The target is the actinomycete enamine deaminase RidA, a YjgF/YER057c/UK114 family protein that clears reactive enamine intermediates. The site is a mostly helical patch with adjoining loops, presenting a mix of charged, aromatic and small residues.

Target sequence: MSTGVRLVRNHELSQTVQYAYASVADVPVRAIWAAGACPLDAEGKTVAVGDIAGQTHRTMQNLVAALESAGASLTDVTKTTVYVASSHQSDLVEAWEVYREYMGAHDVPSTLLGVAALGYDDQLVEVEAVAVITGENTGPASS

The starting design is a 93-residue minibinder: NLPYTLEEVIEIVKESFAENPKFKDMLLRAFRRLFRILDKKEKSKGKKRKKYKLHALYSAPVMIKQLRNFAAEKPEYAKDAERLIKIIKELTA

The binder's second and third helices face target residues Asp51 to His57 and Glu97 to Ala105. All structures and outcomes here are computed, and none comes from an assay. Each variant is made from, and compared with, the current lead, meaning the best design so far.

## Variant 1: position 23

Following p.Phe23Met, the complex shows greatly impaired predicted binding. Binder Phe23, in helix 2, only grazes target Ala105, yet with methionine the binder has no reliably modelled placement. So slight a contact does not explain the loss, though the ring may support the binder's own fold.

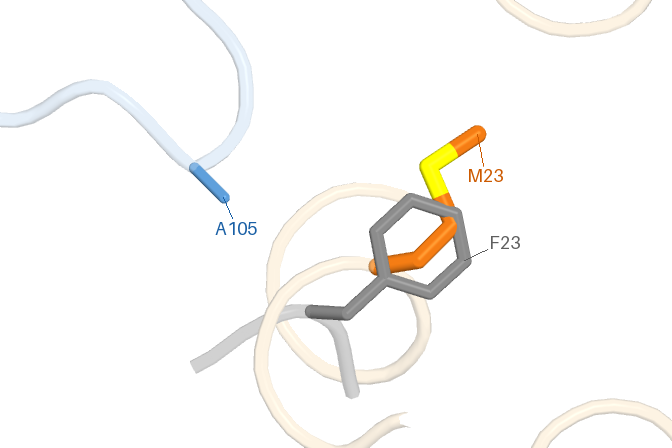
Close-up of p.Phe23Met near target Ala105, with the old side chain gray, the new one orange and the target's residues blue. In every panel, a dashed line is a polar contact in that particular model; the discussion ignores those that don't recur across predictions.

## Variant 2: position 58

The binder is changed by p.Tyr58His, and a severe impairment of binding is predicted. Binder Tyr58, in helix 3, rests against target His57, whereas the variant cannot be placed with confidence. Histidine may be too polar to cover this spot well.

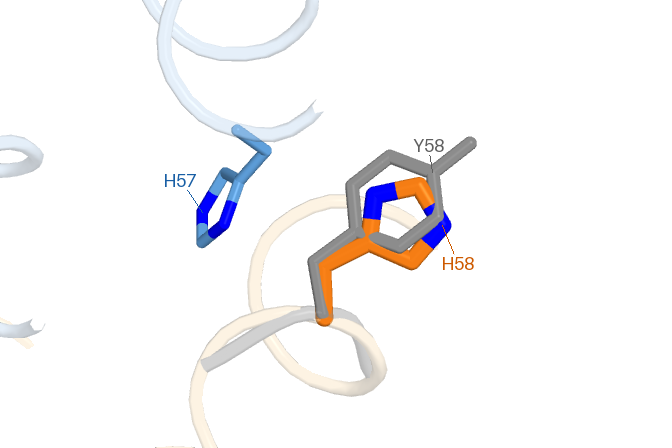
The p.Tyr58His variant laid onto the earlier design's pose, beside target His57.

## Variant 3: position 62

Carrying p.Val62Ala, the binder is predicted to bind far less well than the current lead. Its Val62, in helix 3, sits against target Glu101 and Tyr102, and with alanine no convincing complex emerges. Removing the branched methyl groups probably leaves that space underfilled.

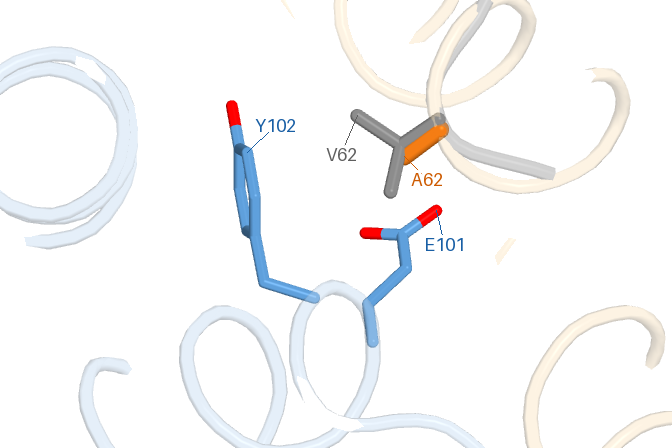
The p.Val62Ala variant laid onto the earlier design's pose, with target Glu101 and Tyr102.

## Variant 4: position 62

With p.Val62Ile, binding is expected to decrease sharply. Isoleucine keeps valine's branching and hydrophobicity, but the fit against target Glu101 and Tyr102 gives way to an uncertain placement. Since both shrinking and enlarging the side chain hurt, shape seems to matter closely here.

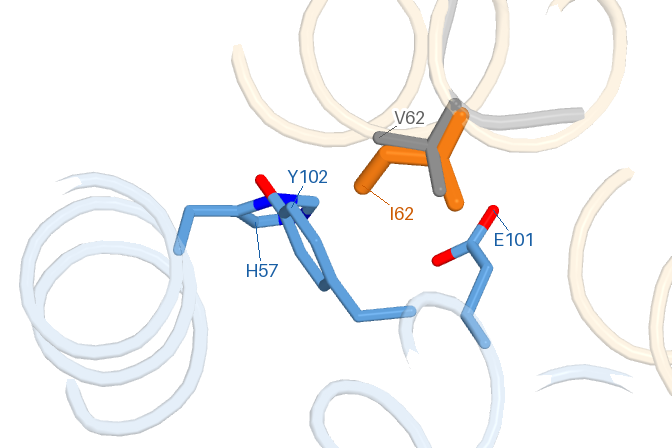
The p.Val62Ile variant laid onto the earlier design's pose, with target His57, Glu101 and Tyr102.

## Variant 5: position 26

Following p.Met26Asn, modelled binding is much weaker. Binder Met26, in helix 2, lies over target loop residues Gly104 and Ala105, while the asparagine variant finds no dependable position. A short polar amide is probably a poor cover for these small residues.

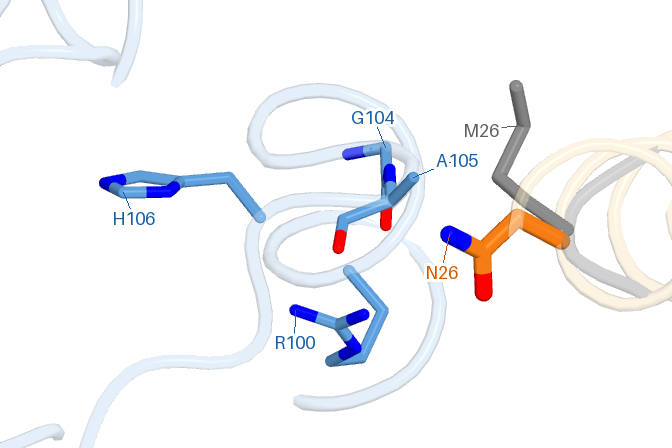
The p.Met26Asn variant laid onto the earlier design's pose, with target Arg100, Gly104, Ala105 and His106.

## Variant 6: position 26

The mutation is p.Met26His, and what follows is a large predicted loss of binding. Without methionine against target Gly104 and Ala105, the complex is again poorly defined. Both replacements suggest that this loop prefers a flexible, nonpolar partner. The starting design remains the current lead.

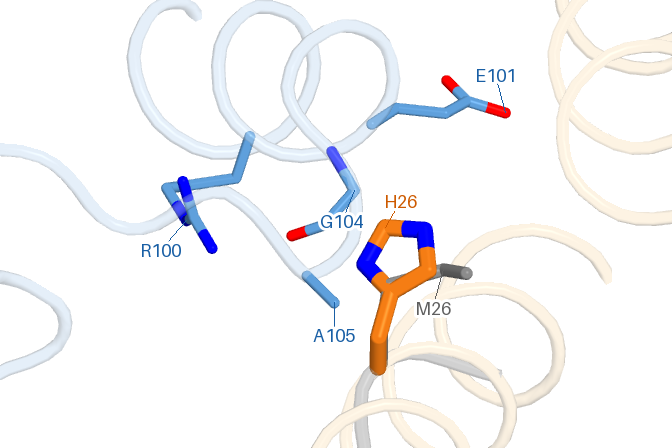
The p.Met26His variant laid onto the earlier design's pose, with target Arg100, Glu101, Gly104 and Ala105.

## Variant 7: position 63

Carrying p.Met63Tyr, the binder improves in predicted binding. Binder Met63, in helix 3, hardly reaches target Glu101, but tyrosine lies against it and forms a hydrogen bond. A ring tipped with a hydroxyl plausibly suits both the glutamate's carbon chain and its carboxylate.

Elsewhere, binder Arg29 gains a hydrogen bond to the backbone of target Gly104, while binder Gln66 loses its bond to the backbone of target Tyr102. The mutation is carried forward.

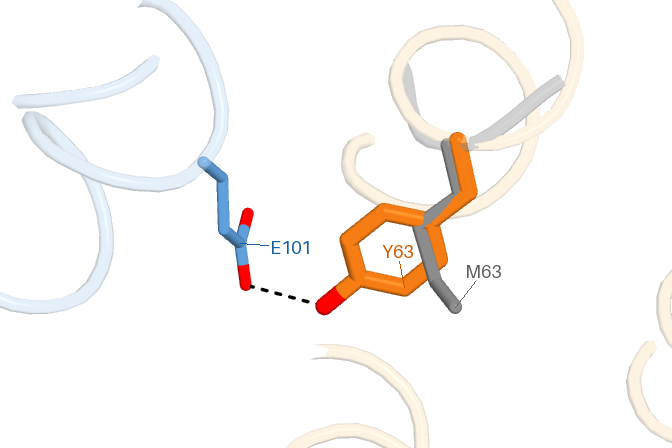
Close-up of p.Met63Tyr with target Glu101.

## Variant 8: position 66

Once p.Gln66His is added, binding is expected to increase relative to the current lead. Binder Gln66, in helix 3, hydrogen-bonds to the backbone of target Glu101. Histidine keeps that bond, restores the link to the target's Tyr102 backbone and leans on its Gly104. The rigid ring may help by combining hydrogen bonding with a packing surface. The current lead becomes p.Met63Tyr + p.Gln66His.

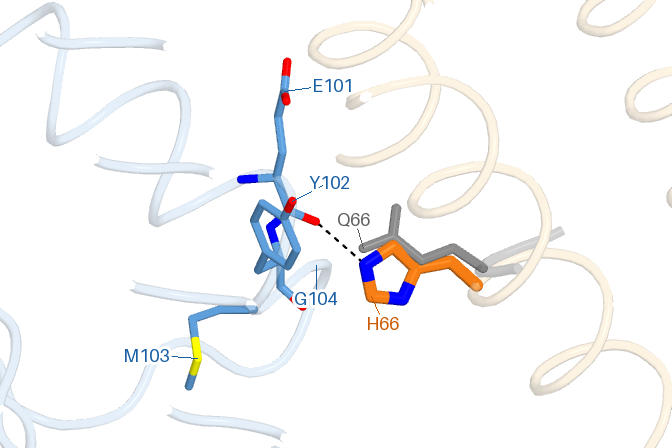
Close-up of p.Gln66His with target Glu101, Tyr102, Met103 and Gly104.

## Variant 9: position 58

Following p.Tyr58Leu, predicted binding is essentially unchanged. Leucine rests on target His57 as tyrosine does. Taken with the histidine variant, this suggests that the position needs hydrophobic bulk more than an aromatic ring. The current lead keeps Tyr58.

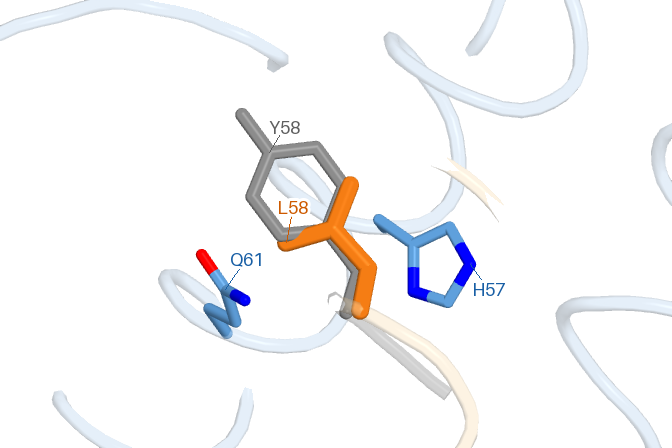
Close-up of p.Tyr58Leu with target His57 and Gln61.

## Variant 10: position 59

The binder is changed by p.Ser59Ile, and computed binding falls steeply. Its Ser59, in helix 3, hydrogen-bonds to target Glu101, and isoleucine trades that bond for packing against target His57 and Glu101. Binder Arg36 also loses its salt bridge to target Glu97, and binder Val62 its contact with Glu101. The bulkier group probably crowds the carboxylate while depriving it of a polar partner, and Ser59 stays.

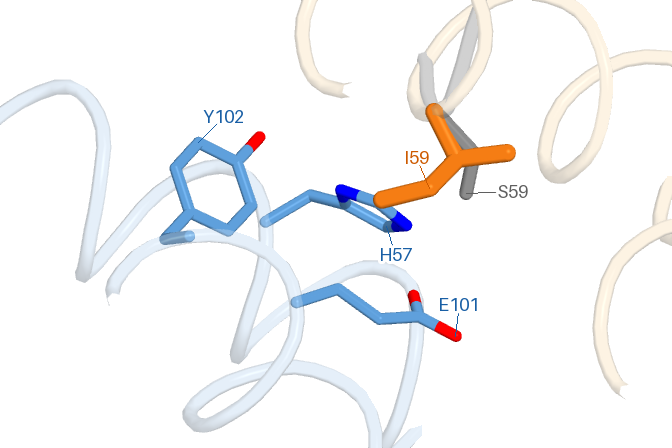
Close-up of p.Ser59Ile with target His57, Glu101 and Tyr102.

## Variant 11: position 22

Carrying p.Lys22Gly, the binder is about level with the current lead in predicted binding. Binder Lys22, in helix 2, sits near the similarly charged target Arg9, whereas glycine merely brushes target Ala105. Any relief of repulsion may be offset by glycine's low helix propensity. The mutation is not kept.

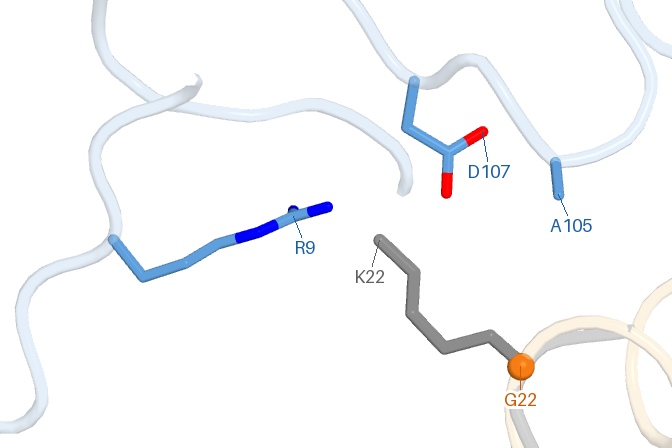
Close-up of p.Lys22Gly with target Arg9, Ala105 and Asp107.

## Variant 12: position 29

With p.Arg29Pro, binding is expected to drop far below that of the current lead. Binder Arg29 lies near the positive charge of target Arg100 but bonds to the target's Gly104 backbone. With proline, no trustworthy arrangement is found. Proline cannot donate that hydrogen bond and probably distorts helix 2 as well.

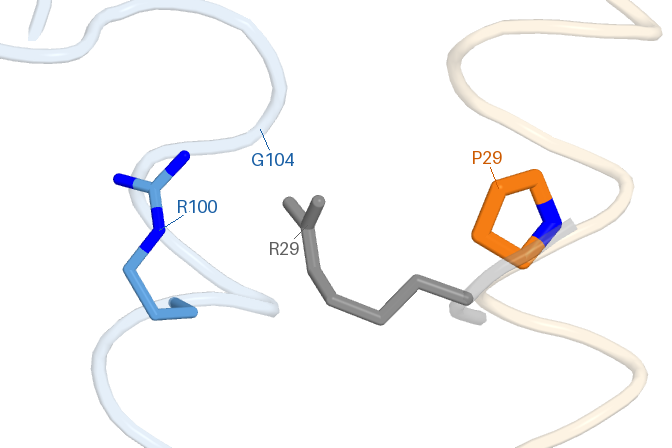
Close-up of p.Arg29Pro with target Arg100 and Gly104.

## Variant 13: position 33

Following p.Arg33Pro, the complex shows severely impaired predicted binding. In the current lead, Arg33 of helix 2 lies along target Glu97 and Glu101 and forms salt bridges with both. Proline retains only a glancing contact with Glu97. Lost charge pairing and helix strain could both contribute.

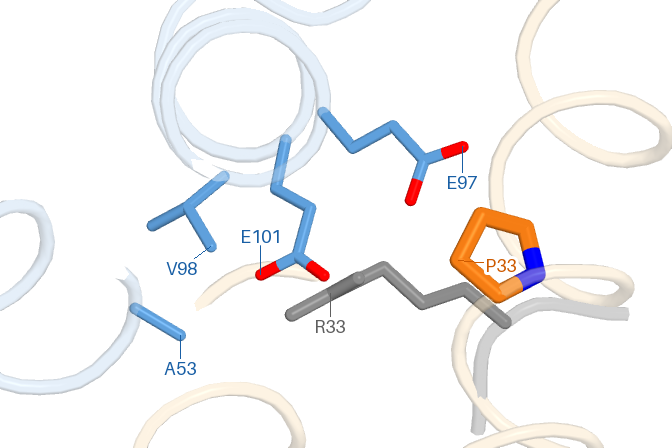
Close-up of p.Arg33Pro with target Ala53, Glu97, Val98 and Glu101.

## Variant 14: position 33

The mutation is p.Arg33Lys, and no net effect on binding is predicted. Lysine keeps the salt bridge to target Glu101, though it gives up arginine's packing and the bridge to target Glu97. A helix-compatible cation that reaches Glu101 appears sufficient. The current lead retains Arg33.

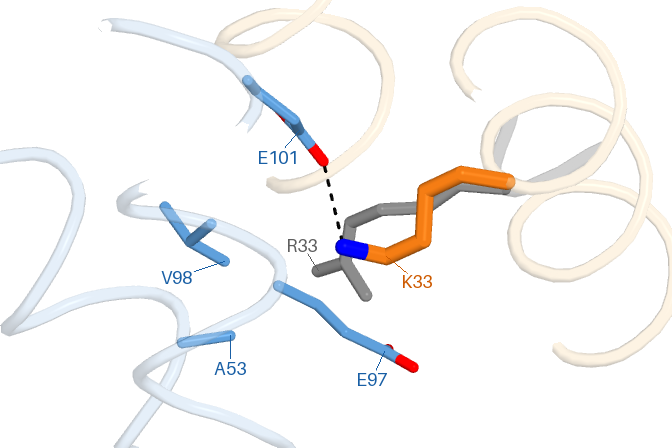
Close-up of p.Arg33Lys with target Ala53, Glu97, Val98 and Glu101.

## Variant 15: position 30

Carrying p.Ala30Leu, the binder is predicted to bind better than the current lead. Its Ala30, in helix 2, makes no consistent target contact, while leucine reaches target Glu101, probably filling space beside the glutamate's carbon chain.

Binder Arg29 also gains a hydrogen bond to the backbone of target Arg100, and binder Lys22 is no longer close to target Arg9, although binder Val62 loses contact with Glu101. The mutation joins the current lead.

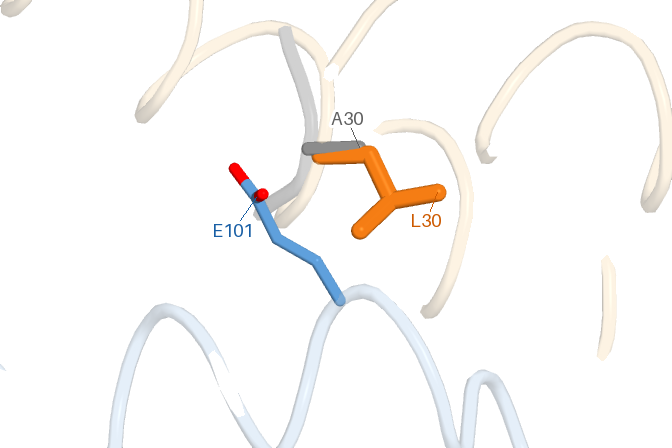
Close-up of p.Ala30Leu with target Glu101.

## Variant 16: position 62

Once p.Val62Met is introduced, binding is expected to decrease. Methionine contacts target Tyr102 as valine does, but binder His55 stops packing against target Asp51, and binder His66 loses its bond to the Tyr102 backbone. Binder Lys22 also returns to the vicinity of target Arg9. The longer side chain may nudge the whole interface out of position, and Val62 stays.

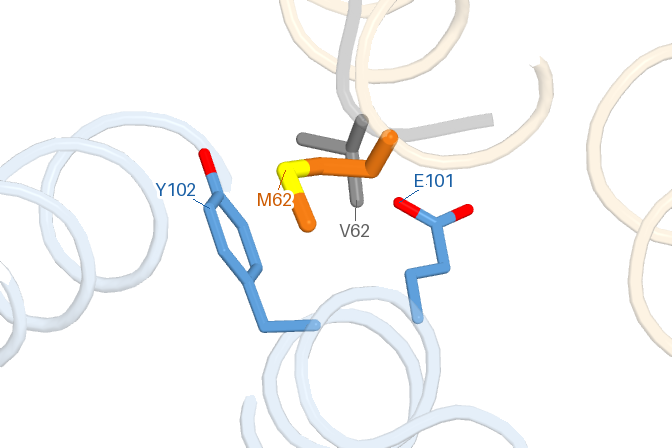
Close-up of p.Val62Met with target Glu101 and Tyr102.

## What the predictions favor

The best design overall is p.Ala30Leu + p.Met63Tyr + p.Gln66His, with a confidently modelled interface and far better predicted binding than the start.

Its sequence is: NLPYTLEEVIEIVKESFAENPKFKDMLLRLFRRLFRILDKKEKSKGKKRKKYKLHALYSAPVYIKHLRNFAAEKPEYAKDAERLIKIIKELTA

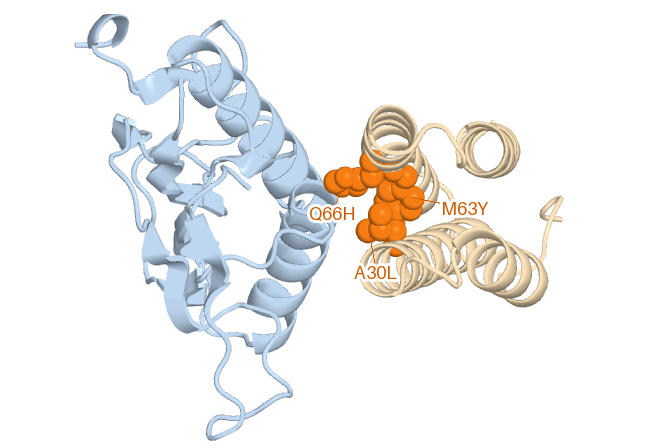
The whole final complex, with the target pale blue, the binder pale orange and the side chains that differ from the start as orange spheres.

The predictions favor a binder that surrounds target Glu101 with both polar and nonpolar partners. On the binder, that means arginine or lysine at 33, a small hydrogen-bonding serine at 59, tyrosine at 63 and leucine at 30. The target stretch from Arg100 to Ala105 is best met by backbone hydrogen bonds from binder Arg29 and His66, with nonpolar cover from Met26. Target His57 accepts tyrosine or leucine at binder position 58, while valine is the best residue tried at 62, against target Tyr102. Binder Arg36 pairs with target Glu97, and binder Lys51 and His55 meet target Asp51, though no variant tests these directly.

The predictions argue against proline at binder positions 29 and 33, asparagine or histidine at 26, histidine at 58, a bulky hydrophobe at 59 and resizing Val62. They also favor keeping binder Phe23, despite how little of the target it touches.